Mutational analysis of a minibinder against a Clostridioides difficile RCC1 domain-containing protein

The target was an RCC1 domain-containing protein from Clostridioides difficile, and the sequence used may represent a single domain of it.

Target sequence: GSSSYGQLGLGDTAGKRVFTRMNVENIKDVVCGKMHVVVLKNDGTVWNSGNNSNGQLGLGDTTNRNVFTKVDIDNVKDVICGSSHTFIIKNDDTVWACGLNTSGQLGLGDTTNKNVFTKVDIDNVK

The starting design was a minibinder of 83 residues: MRRFRVRFNPAPEPGQEVWLPFRNPETGEWEDQQLDPEEAAELRRLLAEAEPGDLFHARDENGPVPLLVERDGDTISVRVAAQ

The two are predicted to dock like this:
């Protein structure tokens, strides 16, 4: 619109995709939410990056990360993302969640966001 | 959860169409979209030096699309993690 970029003829570069090599190794699986990425490593550790304003990285705070950062959890066999929340499944089949919860989307029985992975009580579902 | 598999040789033919899933900004759903020629050329350059286990993000205004490079016989492939 009225931006100086339009006057400089830069408007046709808007929306171009950017490809970036990420500094992370030993990946077993990767999933993403809307603005965050979760890496499960082969050793069962989880490393996250991206938006954290709802605690979706499970790092004990709400500060974004621009590098993959190790989460204080282990023995993870699977990872799943929602738009602004994260689930993990540990080797013992327990489910843990963090992130946006204002609609109860973490399945924890409350509506409070969680910034650390919190165990989900899954009644005998196997 | 939807996973996509896209295959590249390390030096794919010029002009080969490249399709990746991105979020449709109007619906919020993942849809395959063709990269324009400049985007496709840039991805090819990056993948020509890539090895299995490398991770790239394809990013636009609607968020990242993780591209995990995997070995596929004597070639590489790219697994796309989309939600």
């Amino acid at each position: 619109g009225s931006s100086s970029y339009g006057q400089l003829g830069l408007g046709d570069t808007a929306g171009k995709r950017v490809f970036t090599r990420m500094n992370v190794e030993n990946i077993k699986d990767v999933v993403c939410g809307k603005m965050h990425v979760v890496v499960l490593k082969n050793d069962g550790t989880v490393w996250n990056s991206g938006n954290n304003s709802n605690g979706q990285l499970g790092l004990g705070d709400t500060t974004n990360r621009n590098v993959f950062t190790k989460v204080d959890i282990d023995n993870v066999k699977d990872v799943i993302c929602g738009s602004s929340h994260t689930f993990i499944i540990k080797n013992d089949d327990t489910v843990w969640a963090c992130g946006l919860n204002t609609s109860g989307q973490l399945g924890l029985g409350d509506t409070t966001n969680k910034n650390v992975f919190t165990k989900v009580d899954i009644d005998n579902v196997k | 959860m939807r996973r996509f598999r896209v295959r590249f040789n390390p030096a794919p033919e010029p002009g080969q169409e490249v399709w990746l899933p991105f979020r449709n900004p109007e619906t919020g759903e993942w849809e395959d979209q063709q990269l324009d020629p400049e985007e496709a050329a840039e991805l090819r350059r990056l993948l020509a030096e890539a090895e299995p286990g490398d991770l790239f993000h394809a990013r636009d205004e609607n968020g990242p699309v993780p591209l995990l490079v995997e070995r596929d016989g004597d070639t590489i492939s790219v697994r796309v993690a989309a939600q």

The target site comprised a strand running from Val18 to Arg21, preceded by Lys16 and Arg17; a hydrophobic surface formed by Met22, Val24, Ile27, Val30, Val37 and Phe68; and a loop bearing Gly33, Lys34 and Met35. Each mutant carried one mutation in the binder and was compared with the current lead, the best design up to that point. All structures and binding outcomes described here were computed, and no affinity was measured.

1. Mutation of Phe22 to Gly, in the binder's first strand, left the modelled interaction essentially unchanged. The ring had rested against target Arg17, whereas glycine made no lasting contact. Binder Leu35 now touched Arg17, which may have compensated. The starting design remained the lead.

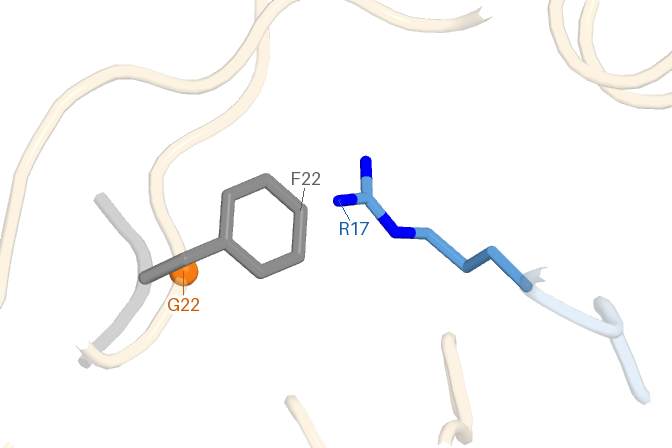
Phe22 to Gly beside target Arg17, with the old side chain in gray, the new one in orange and target residues in blue, as in all the close-ups. The close-ups each come from a single predicted structure, whose polar contacts are dashed; only those that persist from model to model count as bonds in the text.

2. Changing Leu55 to Phe, in the third strand, produced a large predicted loss. Leucine had formed a backbone hydrogen bond with target Met22 and nestled among Met22, Val24, Ile27 and Phe68. The mutant could not be placed reliably on the target, so its contacts were unknown, but a rigid aromatic ring may have been too bulky for this space.

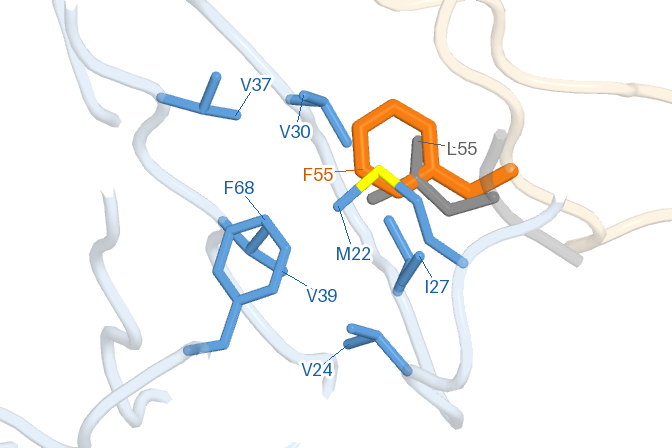
Leu55 to Phe among target Met22, Val24, Ile27, Val30 and Phe68.

3. With Pro64 to Ile, in the fourth strand, the modelled interaction became stronger. Proline had touched target Met35 and Val37; isoleucine retained Val37, and binder His57 gained contact with target Phe68. The contacts alone did not explain the gain, although isoleucine suits a strand and has the backbone NH that proline lacks. This mutant became the current lead.

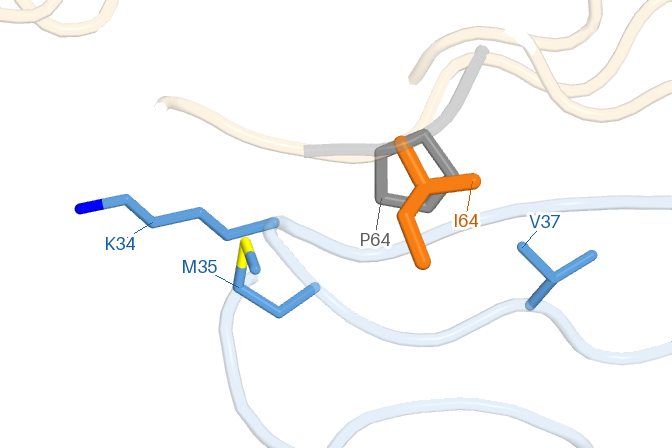
Pro64 to Ile beside target Lys34, Met35 and Val37.

4. Shortening the new Ile64 to Ala made the modelled interaction much weaker. The contact with target Val37 disappeared, and alanine found no stable replacement. Since both proline and isoleucine had reached Val37, the position appeared to need more hydrocarbon than a methyl group supplies. Isoleucine was kept.

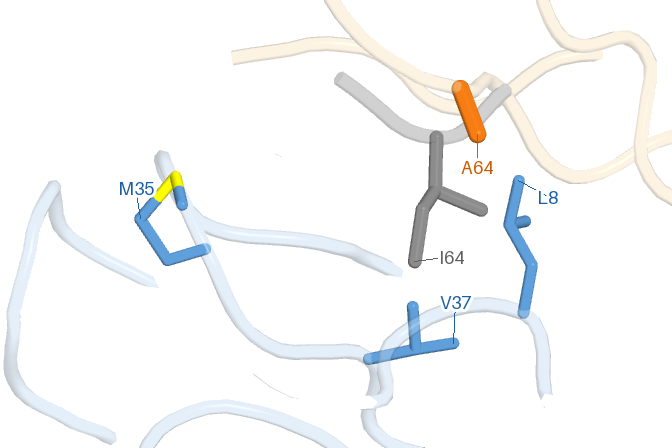
Ile64 to Ala near target Met35 and Val37.

5. Glu42 to Asp, in the binder's helix, gave neither a predicted gain nor a loss. Both acids only grazed target Phe19, so shortening the side chain presumably cost little. A new contact between binder Asp60 and target Arg17 brought no evident benefit, and the lead stood.

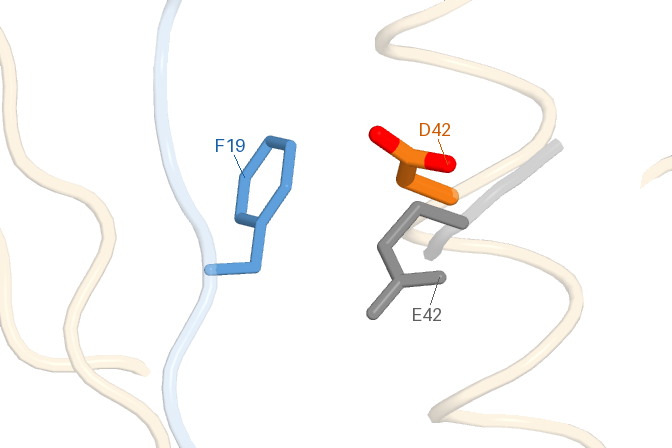
Glu42 to Asp beside target Phe19.

6. A large predicted loss followed the mutation of His57 to Pro in the third strand. Histidine had paired through its backbone with target Thr20 while its ring lay against Met22, Val37 and Phe68. No dependable bound arrangement emerged for the mutant. Proline cannot donate a backbone hydrogen bond and tends to distort strands, so it probably disrupted the pairing between the proteins.

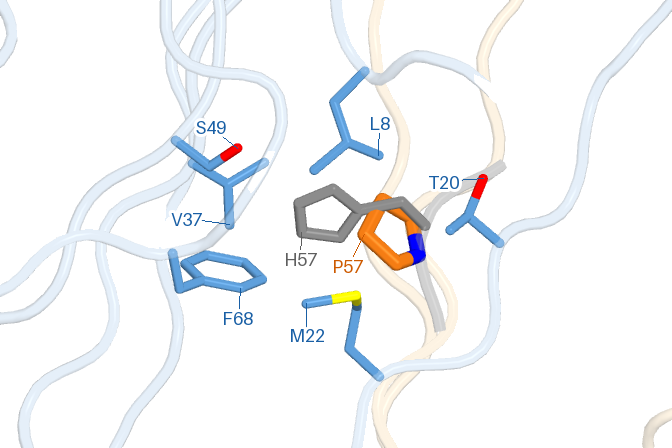
His57 to Pro near target Thr20, Met22, Val37 and Phe68.

7. Replacing Gly53 with Leu, also in the third strand, greatly weakened the modelled interaction. Glycine had only brushed target Ile27; leucine made fuller contact with it, and binder Glu51 gained a salt bridge to target Arg21. These additions did not account for the loss. The position may have required a backbone conformation, or a closeness of approach, that glycine allows more readily.

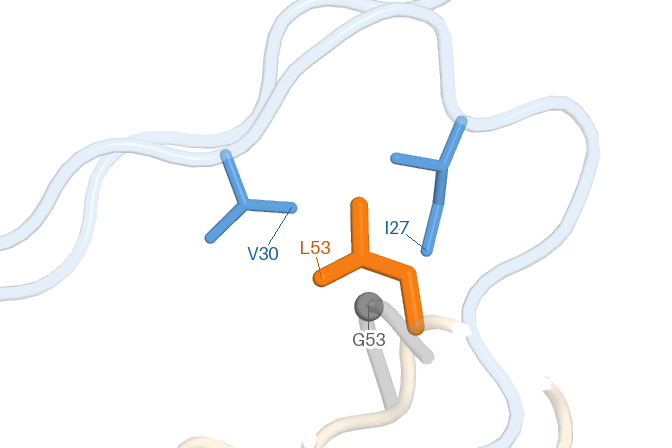
Gly53 to Leu near target Ile27 and Val30, with the old binder superimposed on the new pose.

8. The modelled interaction was also far weaker when Leu67, in the fourth strand, was mutated to Tyr. Leucine had touched target Phe19, but tyrosine held no persistent contact. Although some contacts formed elsewhere, binder Phe56, His57 and Leu68 lost theirs with target Thr20, Phe68 and Val30, respectively. The larger ring may therefore have disturbed the seating of both the third and fourth strands.

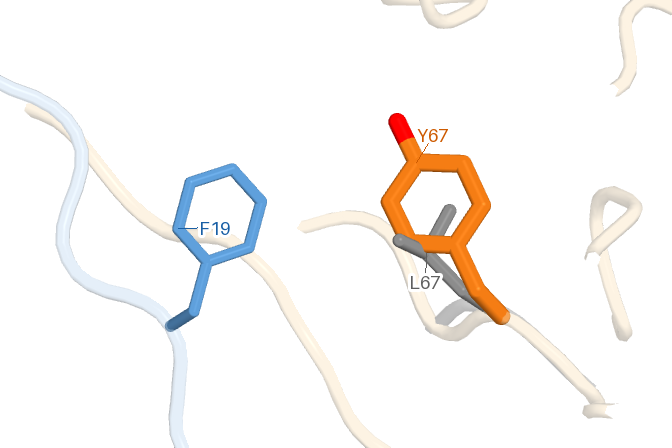
Leu67 to Tyr beside target Phe19.

9. Asp36 to Gln, in a binder loop, made no appreciable difference to predicted binding. Removing the charge abolished a salt bridge with target Lys16, and the bridge from binder Glu38 to that lysine also vanished. Exposed ion pairs compete with water and often contribute little, which could explain the tolerance. The mutation was not carried forward.

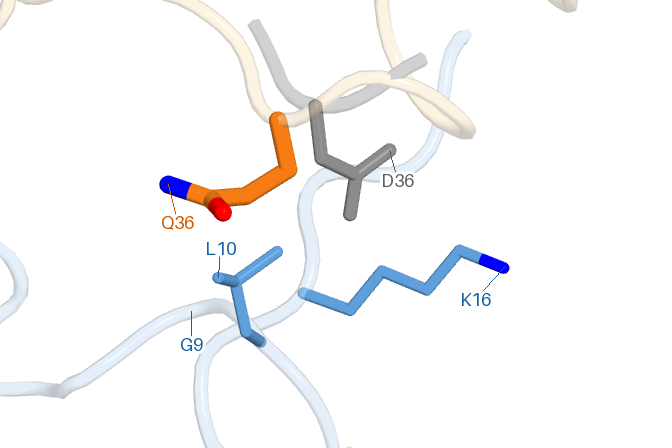
Asp36 to Gln near target Gly9, Leu10 and Lys16.

10. Mutating Arg23 to Tyr, in the first strand, yielded a predicted gain. Both residues lay against target Lys34, but tyrosine plausibly offered a flat surface for the lysine's hydrocarbon stem while removing repulsion between positive charges. Among the accompanying changes, binder Trp30 reached Lys34, Glu39 met target Phe19, and Gln83 formed a hydrogen bond to the backbone of target Cys32. The design with Tyr23 and Ile64 became the current lead.

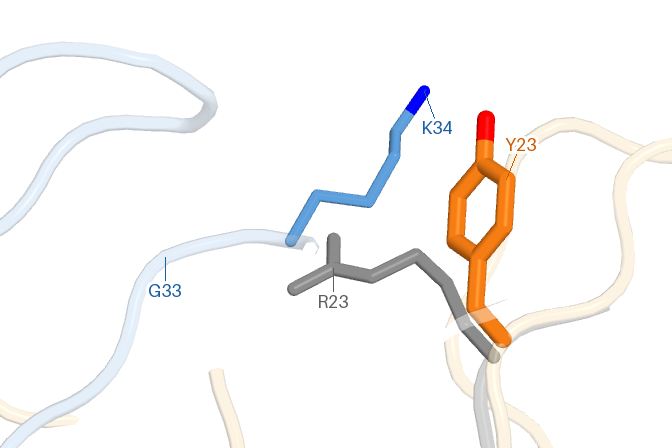
Arg23 to Tyr beside target Gly33 and Lys34.

11. Ile64 to Ala, repeated in this background, again caused a large predicted loss. Here isoleucine had touched target Met35 and Val37 and made a backbone hydrogen bond with Lys34. Alanine sustained none of these, suggesting that side-chain packing helped hold the backbone in position. The lead retained Ile64.

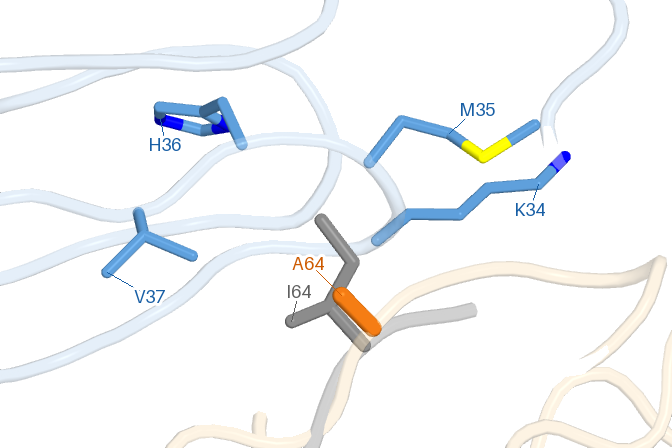
Ile64 to Ala near target Lys34, Met35, His36 and Val37.

12. Predicted binding stayed about level after Arg5 was mutated to Asn in a binder loop. Arginine had formed a salt bridge with target Asp29, while asparagine had no regular partner. That bridge thus seemed dispensable, perhaps because binder Arg79 could pair with the same aspartate. The lead was unchanged.

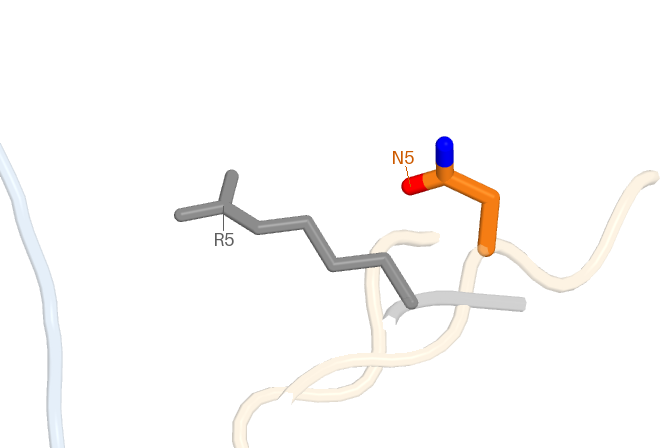
Arg5 to Asn, with the old binder superimposed on the new pose and no target residue close enough to be drawn.

13. Substituting Leu55 with Asp left the modelled interaction much weaker. The backbone hydrogen bond to target Met22 survived, as did contact with Ile27, but side-chain contacts with Met22, Val24, Val30 and Phe68 were lost. A short, charged group is poorly suited to such nonpolar surroundings. Taken with the phenylalanine mutant, this implied a need for both hydrophobicity and the appropriate shape.

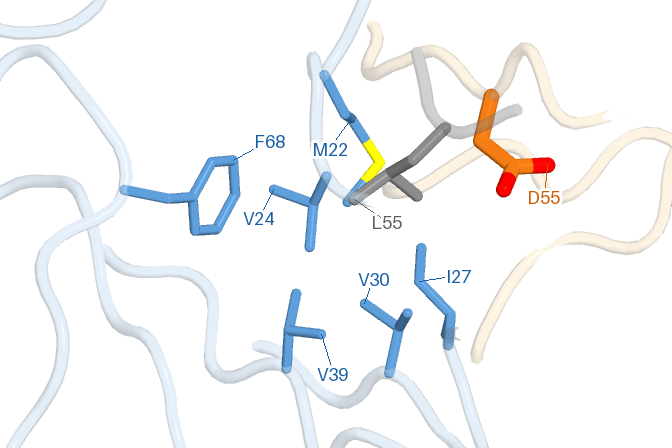
Leu55 to Asp among target Met22, Val24, Ile27, Val30 and Phe68.

14. Gly63 to Ser, in the fourth strand, strengthened the modelled interaction. Both residues made only marginal contact with target Lys34 and Met35. Elsewhere, binder Trp30 gained contact with target Gly33, and Gln83 lost its hydrogen bond to Cys32. Direct contacts offered little explanation, but serine may have restrained the backbone while adding minimal bulk. This mutant took over as the current lead.

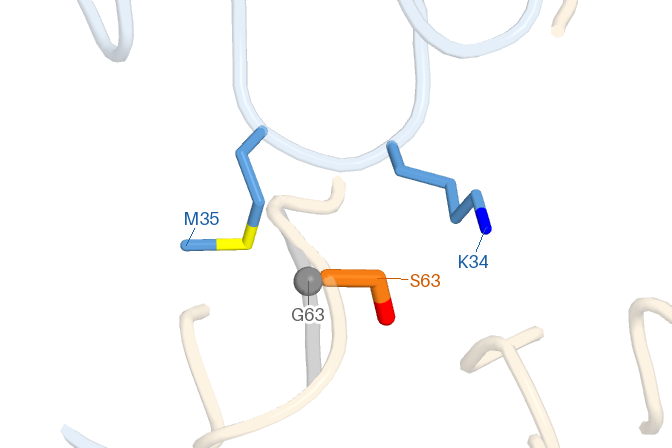
Gly63 to Ser beside target Lys34 and Met35.

15. Extending Ser63 to Gln resulted in a predicted loss. Glutamine still only skimmed target Lys34 and Met35. Binder Trp30 parted from Gly33 and Lys34, and Glu39 from Phe19, although Leu67 gained contact with Phe19. The longer side chain may have unsettled the fit around the target loop, and serine was retained.

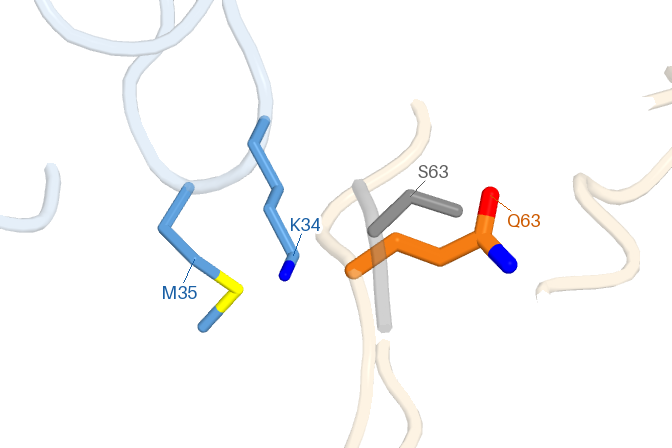
Ser63 to Gln beside target Lys34 and Met35.

16. Asp54 to Glu, in the third strand, was neutral for predicted binding. Either acid formed a salt bridge with target Arg21, whose flexible side chain presumably accommodated the extra methylene group. The lead kept Asp54.

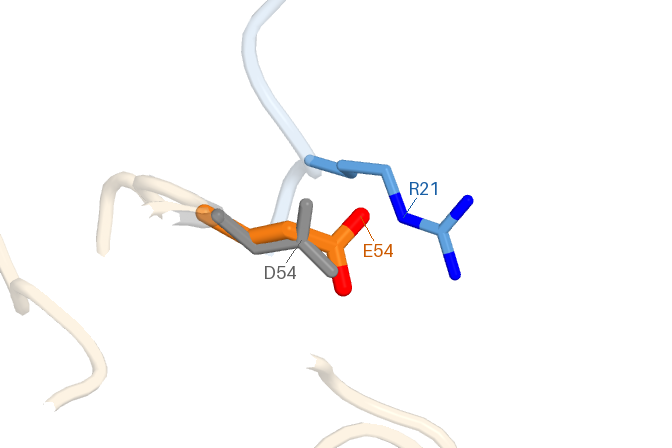
Asp54 to Glu beside target Arg21.

17. Mutation of Ser63 to Lys brought a large predicted loss. The light contact with target Met35 disappeared, leaving only a glancing one with Lys34, and binder Trp30 and Glu39 lost the same contacts as in the glutamine mutant. Length was probably again unfavorable, and a positive charge beside Lys34 may have added to the penalty.

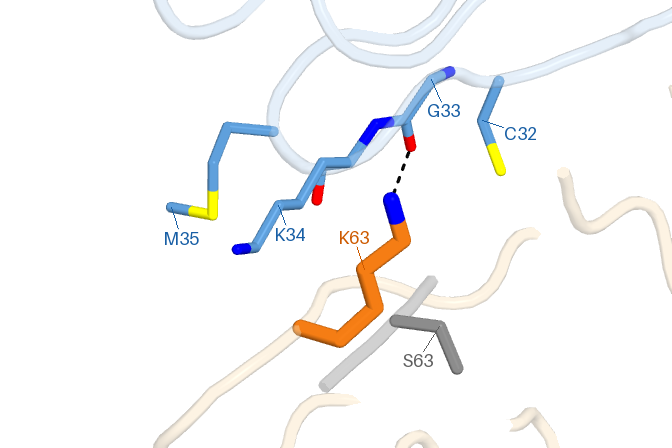
Ser63 to Lys near target Cys32, Gly33, Lys34 and Met35.

The best design overall was mutant 14, which combined Pro64 to Ile, Arg23 to Tyr and Gly63 to Ser. Its interface was modelled with confidence, and its predicted interaction was far stronger than that of the starting design.

Final sequence: MRRFRVRFNPAPEPGQEVWLPFYNPETGEWEDQQLDPEEAAELRRLLAEAEPGDLFHARDENSIVPLLVERDGDTISVRVAAQ

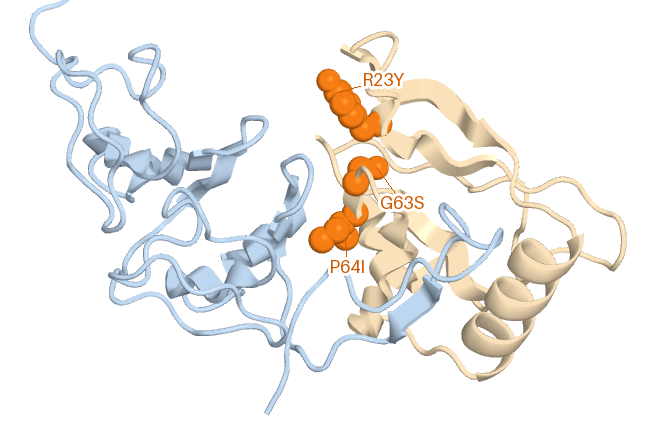
The final complex, with the target in pale blue, the binder in pale orange and the side chains that differ from the start as orange spheres.

Taken together, the predictions favored a binder whose third strand paired with the target backbone, through Leu55 to Met22, His57 to Thr20 and Arg59 to Val18. They favored leucine at binder position 55 for the target's hydrophobic surface, and isoleucine at 64 to reach Met35 and Val37. Near target Lys34, the preferred residues were an uncharged aromatic, tyrosine, at 23 and a small serine at 63. Binder Leu35, Leu43 and Leu46 lay against target Phe19, and Pro66 and Leu68 against Val30, although these positions were not varied.

The predictions disfavored proline at binder position 57, an aromatic or acidic residue at 55, alanine at 64, and long side chains at 63, especially lysine. Enlarging Gly53 to leucine or Leu67 to tyrosine was also costly. By contrast, Phe22 and the charges at 5 and 36 could each be removed, and the acids at 42 and 54 changed in length, with little predicted effect.